The target is a DUF4375 domain-containing protein from the Terrabacteria group, possibly a single domain of a longer chain. Its binding site is mostly helical, with hydrophobic and aromatic patches bordered by charged residues. The binder is an 81-residue minibinder.

Target sequence: MLVMMKRKVFDSLDDAALESACVEPTLQRLHAGISPAVKSQVLAQLTAGQKAQFMFRVLYAHLGNSVVDFYCWVSYLLAEARTWSGVKGGLRYFGDDAMLRLLEETESFLEVRNRQGDAGWRDAFPQDLDDDAELLASVSRLNATFHEIAPATLRLIGRYIRNNPGEFVQFDDAP

Starting binder: MEEEIIRILARLIKRLRIFAIRNPKYRSIYSEMVGKFRIVTDIDSIDKVKKKLKELIDIMDDDDLFFFVLISGDDIEELFS

Predicted complex (target, then binder):
Amino acid sequence: MLVMMKRKVFDSLDDAALESACVEPTLQRLHAGISPAVKSQVLAQLTAGQKAQFMFRVLYAHLGNSVVDFYCWVSYLLAEARTWSGVKGGLRYFGDDAMLRLLEETESFLEVRNRQGDAGWRDAFPQDLDDDAELLASVSRLNATFHEIAPATLRLIGRYIRNNPGEFVQFDDAP
Amino acid sequence: MEEEIIRILARLIKRLRIFAIRNPKYRSIYSEMVGKFRIVTDIDSIDKVKKKLKELIDIMDDDDLFFFVLISGDDIEELFS
């Protein structure tokens, strides 16, 4: 479902503000005490652009807190291959090569450490970082790069919306 | 069939583990749910697991619930429809 917006408001927002304005109405709909089944239906009604934006926002909310959260949530997502592919696909959709390279580097690093042949992916625990100084150092560097790049990802999404408004907004130009 | 419901519950419990690891708020309800799941034998015991799952969903922060629904929406819809 596209976001209703006045053309004058759309034109007045900078890239970061436009990104925010295009995702917040969907977040509010999902927040409004709607059952999990209805939340799934709302997500299914999103355009490809809206899904890509929403996916990054949900990812950022989890990865953006700490080194421990970055490690645990990326490791979890690697075990959820469909979702991980969707995250990377969304970054390709917006053309964010820097964040995509970071996620692929993180994937390659953790694959060597956590992939179990027949079992898939080993569960990641916060204590892994306490027990392995090399892991902590590598994940800390990757996490620092994530925080460096993430604001630019949000602005890139906003620029994409400005150049492709039909995937995100319905202009409310009615009399 | 009860076997399909048990498989769905097993998947959802596995997917919820990370949320309990990262947020202490969920740990008591998650642990109770896992304990009830270990002794599932019939429809009444399945219903007890579903009740704990609903209690957990009801307290989830919005970001966590959105993430869980993004991954598990089809299973949740089938379980509670």

All structures and binding outcomes here come from computational prediction, not measurement. Each trial mutates the parent, meaning the best binder so far, and is compared with it.

Q: What happens with leucine in place of binder Asp62, asparagine in place of Asp64 and threonine in place of Gly73? The aspartates hydrogen-bond to target His31 and His62 respectively, while the glycine grazes target Ser40.

A: The predicted loss is large, and the starting design remains the parent. No reliable complex emerges. Disturbing both histidine contacts may matter, but the mutations cannot be judged separately.

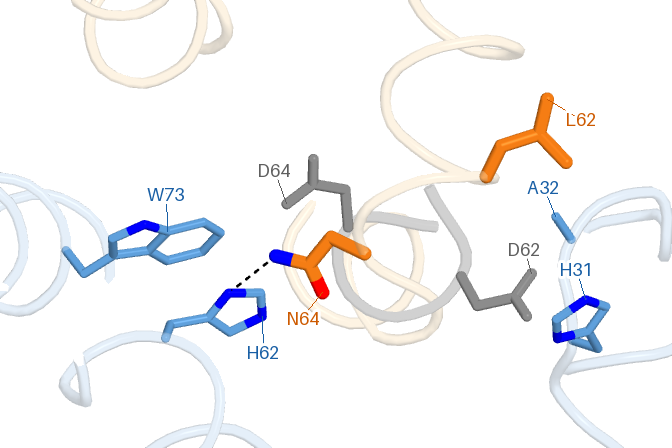
Leucine at binder position 62 and asparagine at 64 near target His31 and His62, with old side chains gray, new ones orange and target residues blue. Dashes in these pictures mark polar contacts in a single prediction; some don't hold up in repeat predictions, and the text doesn't count them.

Q: What about serine in place of Gly73 and aspartate in place of Ser81? These binder loop residues respectively graze target Ser40 and make no lasting contact.

A: The pair is expected to reduce affinity and is dropped. Ser73 gains a backbone hydrogen bond to target Ser40 and Asp81 stays free, but binder Arg15 loses its salt bridge to target Glu80. The loop may prefer glycine's flexibility.

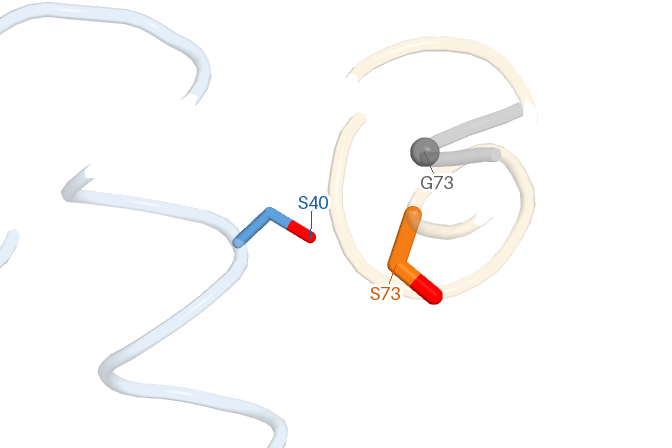
Serine at binder position 73 beside target Ser40.

Q: How does lysine in place of Asp62 fare? This aspartate, in the binder's fourth helix, rests against target His31 and hydrogen-bonds to it.

A: It comes out ahead in the prediction and becomes the parent. Lys62 holds His31 through packing and a backbone hydrogen bond, lies against target Leu27 and forms a salt bridge with target Glu24. Its long chain and positive tip probably suit this greasy patch with an acidic edge.

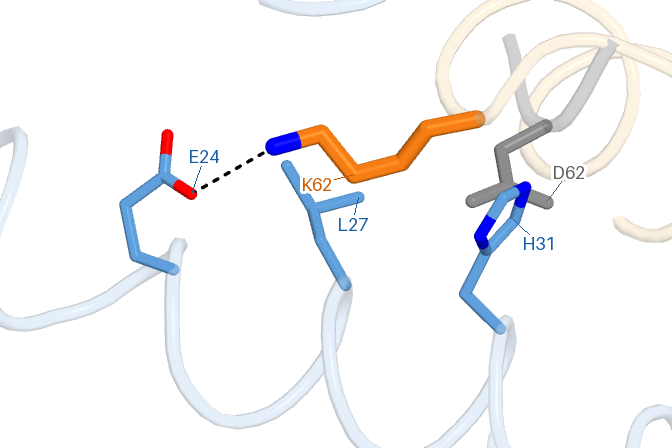
Lysine at binder position 62 with target Glu24, Leu27 and His31.

Q: What follows from glutamine in place of Arg15, a residue of the binder's first helix with a backbone hydrogen bond to target Tyr76?

A: The mutation is predicted to diminish binding, so arginine stays. Gln15 still hydrogen-bonds to Tyr76. Positive charge near target Glu80 may help, even though the parent has no steady salt bridge there.

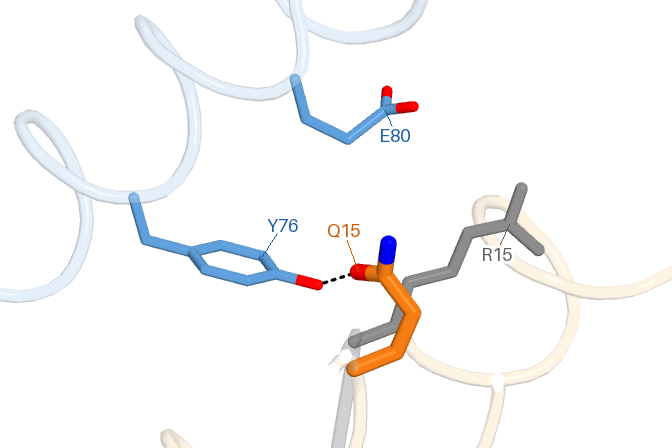
Glutamine at binder position 15 near target Tyr76 and Glu80.

Q: What about leucine in place of Ile57 and glutamine in place of Leu70? Binder Ile57 touches target Pro36, and Leu70 nestles against target Leu43 and Met55.

A: Together they are computed to be strongly unfavorable and are discarded. Leu57 keeps Pro36, but Gln70 retains only Met55. A polar amide on a hydrophobic patch is a plausible cause, though untested alone.

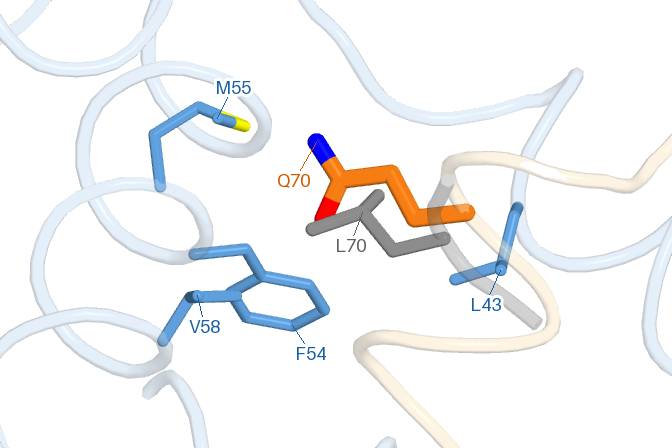
Glutamine at binder position 70 among target Leu43, Phe54, Met55 and Val58.

Q: What comes of glutamine in place of Leu65 and glycine in place of Asp74? The binder's leucine lies against target His31 and Lys39, and its aspartate skims target Ser40.

A: The result is a predicted loss, leaving the parent unchanged. Gln65 hydrogen-bonds to Lys39 but leaves His31, while Gly74 still skims Ser40. The new bond may not repay the lost packing, and glycine could loosen the fifth helix.

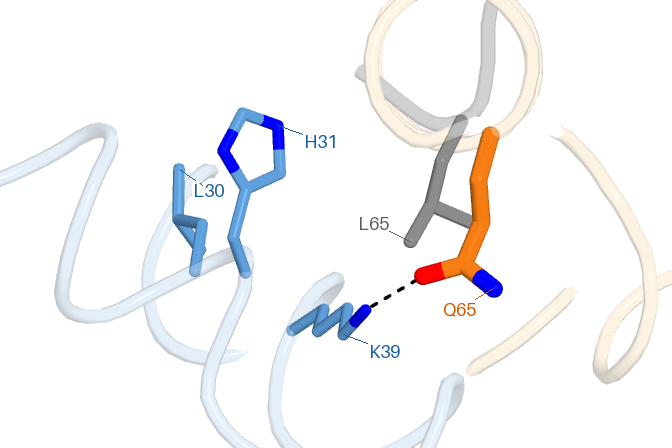
Glutamine at binder position 65 with target Leu30, His31 and Lys39.

Q: How does the binder take leucine in place of Arg17, serine in place of Arg22 and glutamine in place of Leu70? Arg17 pairs with target Asp123 and touches Phe125. Arg22 pairs with target Asp69 and covers Val68, Cys72 and Trp73. Leu70 meets target Leu43 and Met55.

A: This variant comes out far behind in the prediction and is set aside. Leu17 has no lasting contact, Ser22 reaches only Trp73, and Gln70 hardly meets the target. Lost packing and charge pairing probably add up.

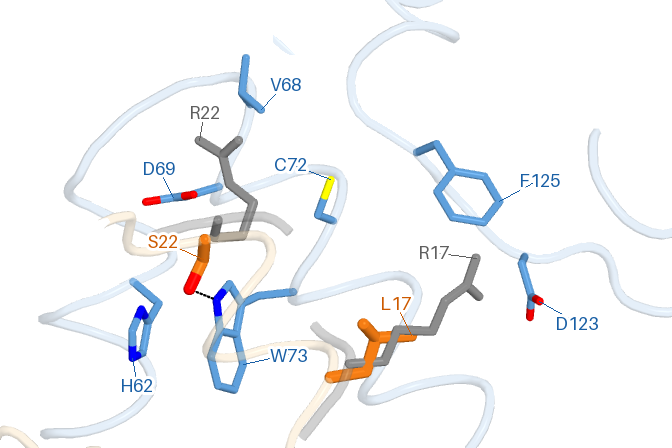
Leucine at binder position 17 and serine at 22 with target Asp69, Trp73, Asp123 and Phe125.

Q: What about threonine in place of Asp63, tyrosine in place of Asp64 and tyrosine in place of Phe66? The binder's aspartates contact target Ala61 and His62 respectively. Phe66 sits among target Leu27, Leu30, Leu43, Phe54, Arg57 and Val58.

A: The set is expected to reduce affinity sharply and is not kept. The modelled placement is unreliable. Burying a hydroxyl in the pocket or removing the aspartates could each be costly.

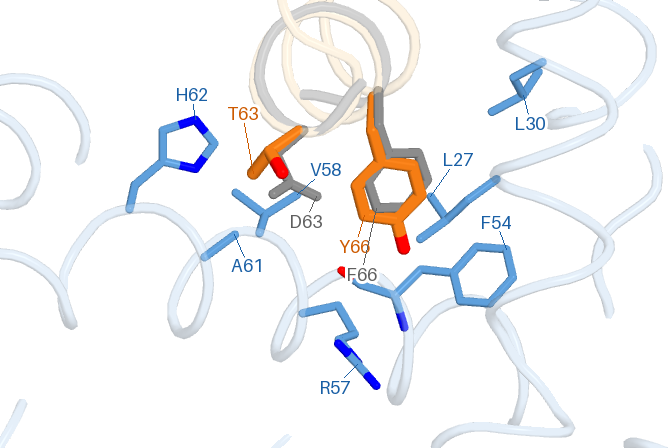
Threonine at binder position 63 and tyrosine at 66, overlaid on the parent's pose, near target Leu27, Phe54, Arg57 and Ala61.

Q: What happens with leucine in place of Phe19, histidine in place of Asp61 and leucine in place of Phe80? The binder's phenylalanines touch target Trp73 and Pro36 respectively, and Asp61 brushes target His31.

A: A large predicted loss leaves the parent standing. Each new residue keeps its predecessor's partner, so those contacts do not explain it. Smaller side chains may fit less snugly, and binder Arg22 also loses its packing on Trp73.

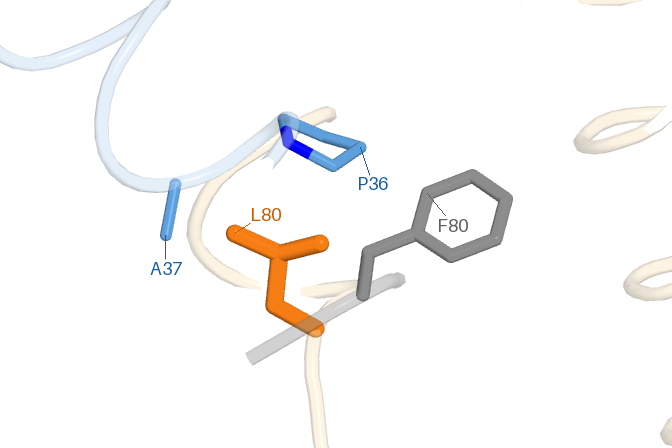
Leucine at binder position 80 beside target Pro36 and Ala37.

Q: How does leucine in place of Lys62 compare? The binder's lysine pairs with target Glu24 and contacts Leu27 and His31.

A: It is predicted to diminish binding greatly, so lysine stays. Leu62 touches only Leu27. Hydrophobic packing alone apparently cannot replace the salt bridge and the hold on His31.

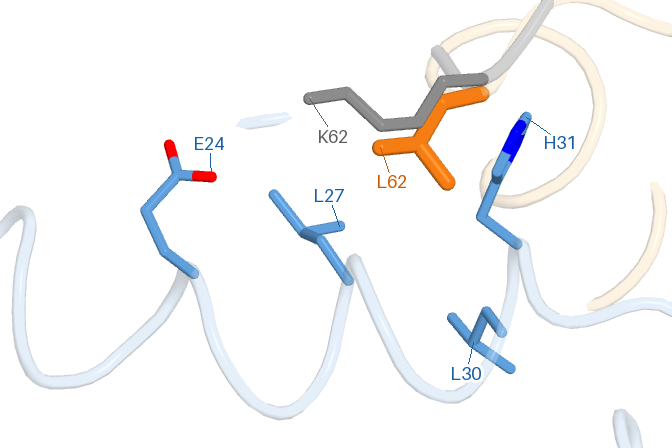
Leucine at binder position 62 with target Glu24, Leu27, Leu30 and His31.

Q: What about glutamate in place of Arg15, aspartate in place of Arg22 and tyrosine in place of Phe66? The binder's arginines engage target Tyr76 and Asp69 respectively, and Phe66 fills the pocket around target Leu27 and Phe54.

A: The combination is computed to be very unfavorable and is dropped. It has no dependable binding pose. The new acids might be repelled by target Glu80 and Asp69, and the tyrosine hydroxyl may add to the cost.

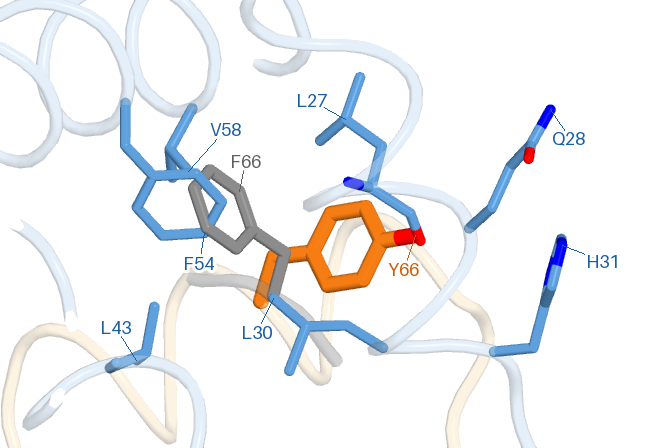
Tyrosine at binder position 66 among target Leu27, Leu30, Leu43, Phe54 and Val58.

Q: What does proline in place of Lys62 do, where the binder meets target Glu24, Leu27 and His31?

A: It falls far behind in the prediction, and lysine is retained. Pro62 only rests against His31, and binder Met60 loses its backbone hydrogen bond to that residue. Proline cannot form the salt bridge, and its rigid ring may shift the nearby backbone.

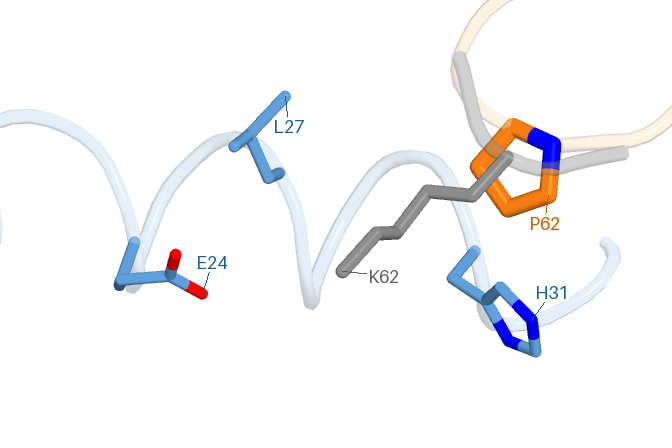
Proline at binder position 62 with target Glu24, Leu27 and His31.

Q: What comes of lysine in place of Arg15, methionine in place of Arg22 and phenylalanine in place of Ile76? Binder Arg15 bonds to target Tyr76, Arg22 pairs with target Asp69 and covers Val68, Cys72 and Trp73, and Ile76 touches target Pro36.

A: The predicted gain is large, and all three enter the parent. Lys15 keeps its backbone hydrogen bond, and Met22 preserves the packing without the salt bridge. Phe76 spreads across target Ile34, Ser35, Pro36 and Lys39, while binder Asp63 gains a salt bridge to target Arg57. Broader packing may contribute, but no mutation can be credited alone.

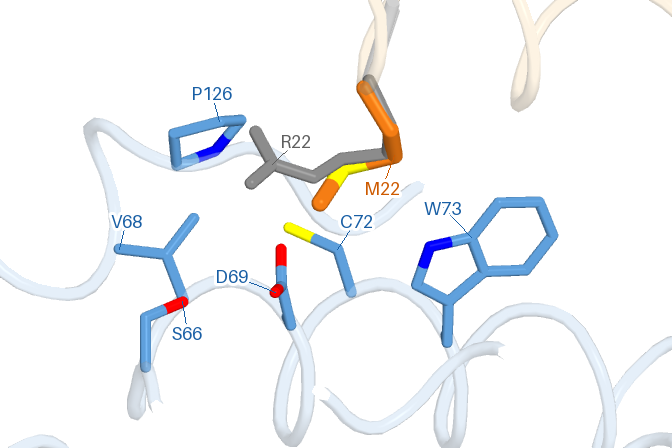
Methionine at binder position 22 with target Val68, Asp69, Cys72 and Trp73.

Q: What about leucine in place of Phe66, which now contacts target Leu27, Leu30, Phe54 and Val58?

A: Predicted binding is essentially unchanged, and the parent keeps phenylalanine. Leu66 loses only Val58, while binder Val69 picks up target Leu43 and Phe54. The pocket seems to need hydrophobic bulk but not necessarily a ring.

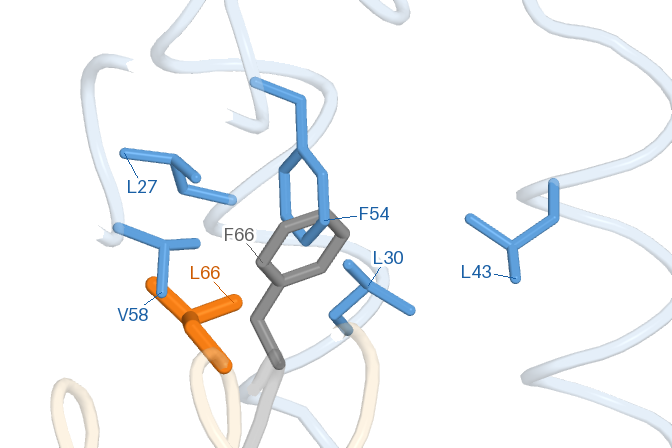
Leucine at binder position 66 among target Leu27, Leu30, Phe54 and Val58.

Q: What happens with phenylalanine in place of Met22, glutamine in place of Val69 and aspartate in place of Ser72? Binder Met22 covers the patch around target Cys72, Val69 touches target Ile34 and Lys39, and Ser72 hydrogen-bonds to that lysine.

A: These mutations are expected to reduce affinity greatly and are discarded. No trustworthy pose results. Crowding at 22 or added polarity at 69 and 72 could be responsible.

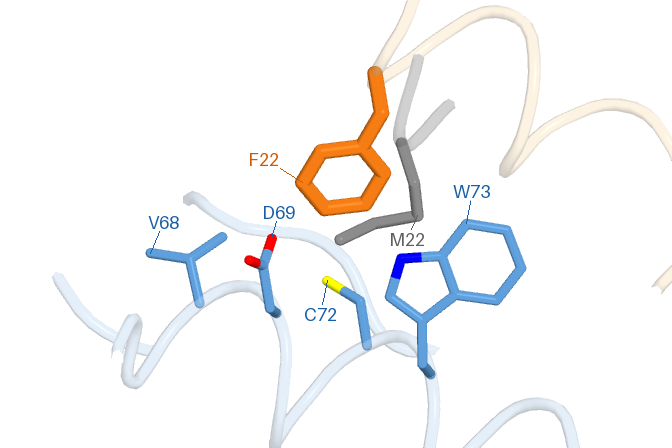
Phenylalanine at binder position 22 with target Val68, Asp69, Cys72 and Trp73.

Q: How does glutamate in place of Asp75 fare? This residue of the binder's fifth helix has no lasting target contact.

A: It comes out about level in the prediction, so the parent stays. Glu75 also makes no steady contact, and keeping the same charge away from the interface probably changes little.

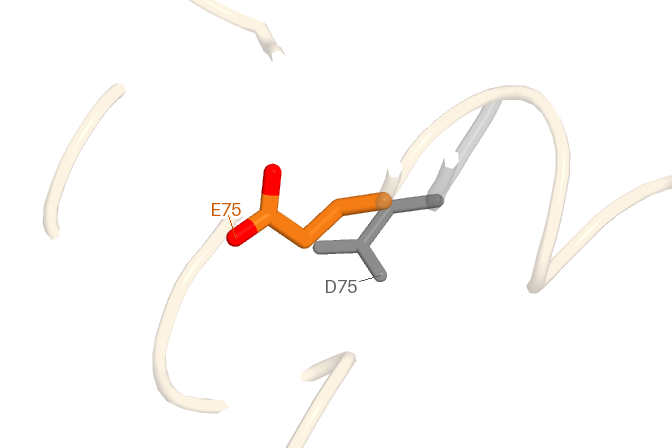
Glutamate at binder position 75, with no target residue close enough to draw.

Q: What about arginine in place of Ser72, which hydrogen-bonds to target Lys39?

A: A large predicted loss keeps serine in the parent. Arg72 loses the bond and only skims target Pro36, Lys39 and Ser40. A bulky positive group probably sits poorly beside the lysine.

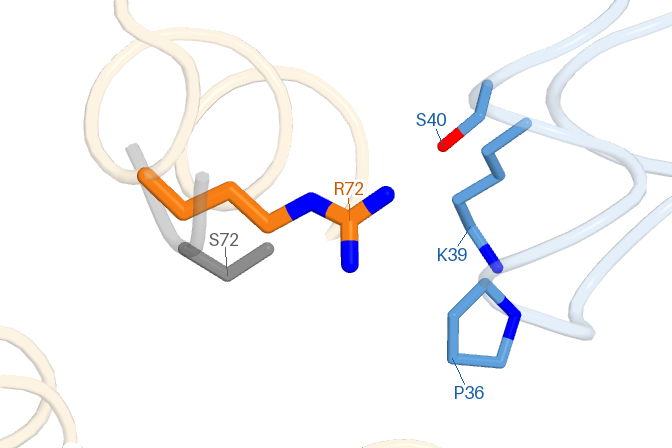
Arginine at binder position 72 near target Pro36, Lys39 and Ser40.

Q: What follows from leucine in place of Phe67 and valine in place of Ile71? Binder Phe67 contacts target Val58, His62, Trp73, Tyr76 and Leu77, and Ile71 touches Tyr76.

A: The pair is predicted to boost binding and is carried forward. Leu67 keeps His62, Trp73 and Tyr76, and Val71 now meets target Glu80. Binder Lys15 gains a salt bridge to Glu80, and Leu70 a backbone hydrogen bond to target Arg82. The smaller side chains may let the helix settle differently, though their roles are not separated.

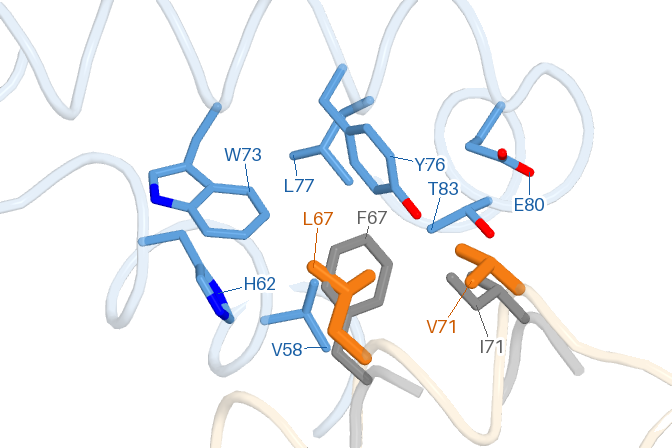
Leucine at binder position 67 and valine at 71 with target His62, Trp73, Tyr76 and Glu80.

That variant is the best overall, with a confidently modelled interface, and it comes out far ahead of the start in the prediction. It carries the mutations to Lys15, Met22, Lys62, Leu67, Val71 and Phe76.

Final binder: MEEEIIRILARLIKKLRIFAIMNPKYRSIYSEMVGKFRIVTDIDSIDKVKKKLKELIDIMDKDDLFLFVLVSGDDFEELFS

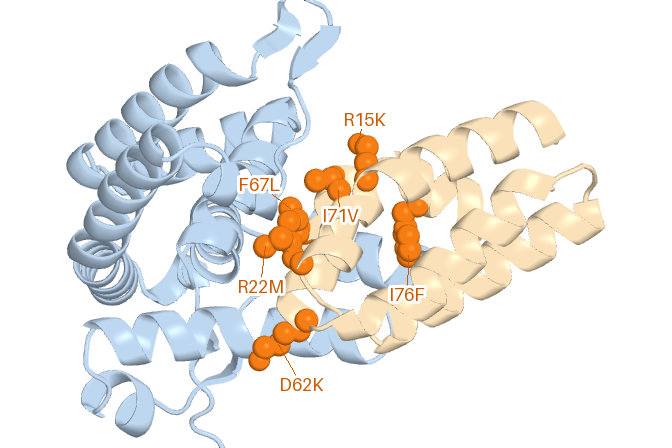
The final complex, with the target pale blue, the binder pale orange and side chains that differ from the start as orange spheres.

The predictions favor a hydrophobic face on the binder's fourth helix: phenylalanine or leucine at 66 for the pocket around target Leu27 and Phe54, with nonpolar residues at 65, 67 and 69 to 71. Binder Ile18, Phe19 and Met22 cover the area around target Trp73, while Phe76 and Phe80 lie over target Pro36. Support for many of these comes from contacts and grouped mutations.

Around that face, the clearest preference is lysine at binder position 62, reaching target Glu24 and His31. The favored design also has positive residues at 15 and 17 for target Glu80 and Asp123, and aspartates at 63 and 64 for target Arg57 and His62. The predictions argue against leucine or proline at 62, glutamine at 15 and arginine at 72, and less directly against polar groups at 65, 66, 69 and 70.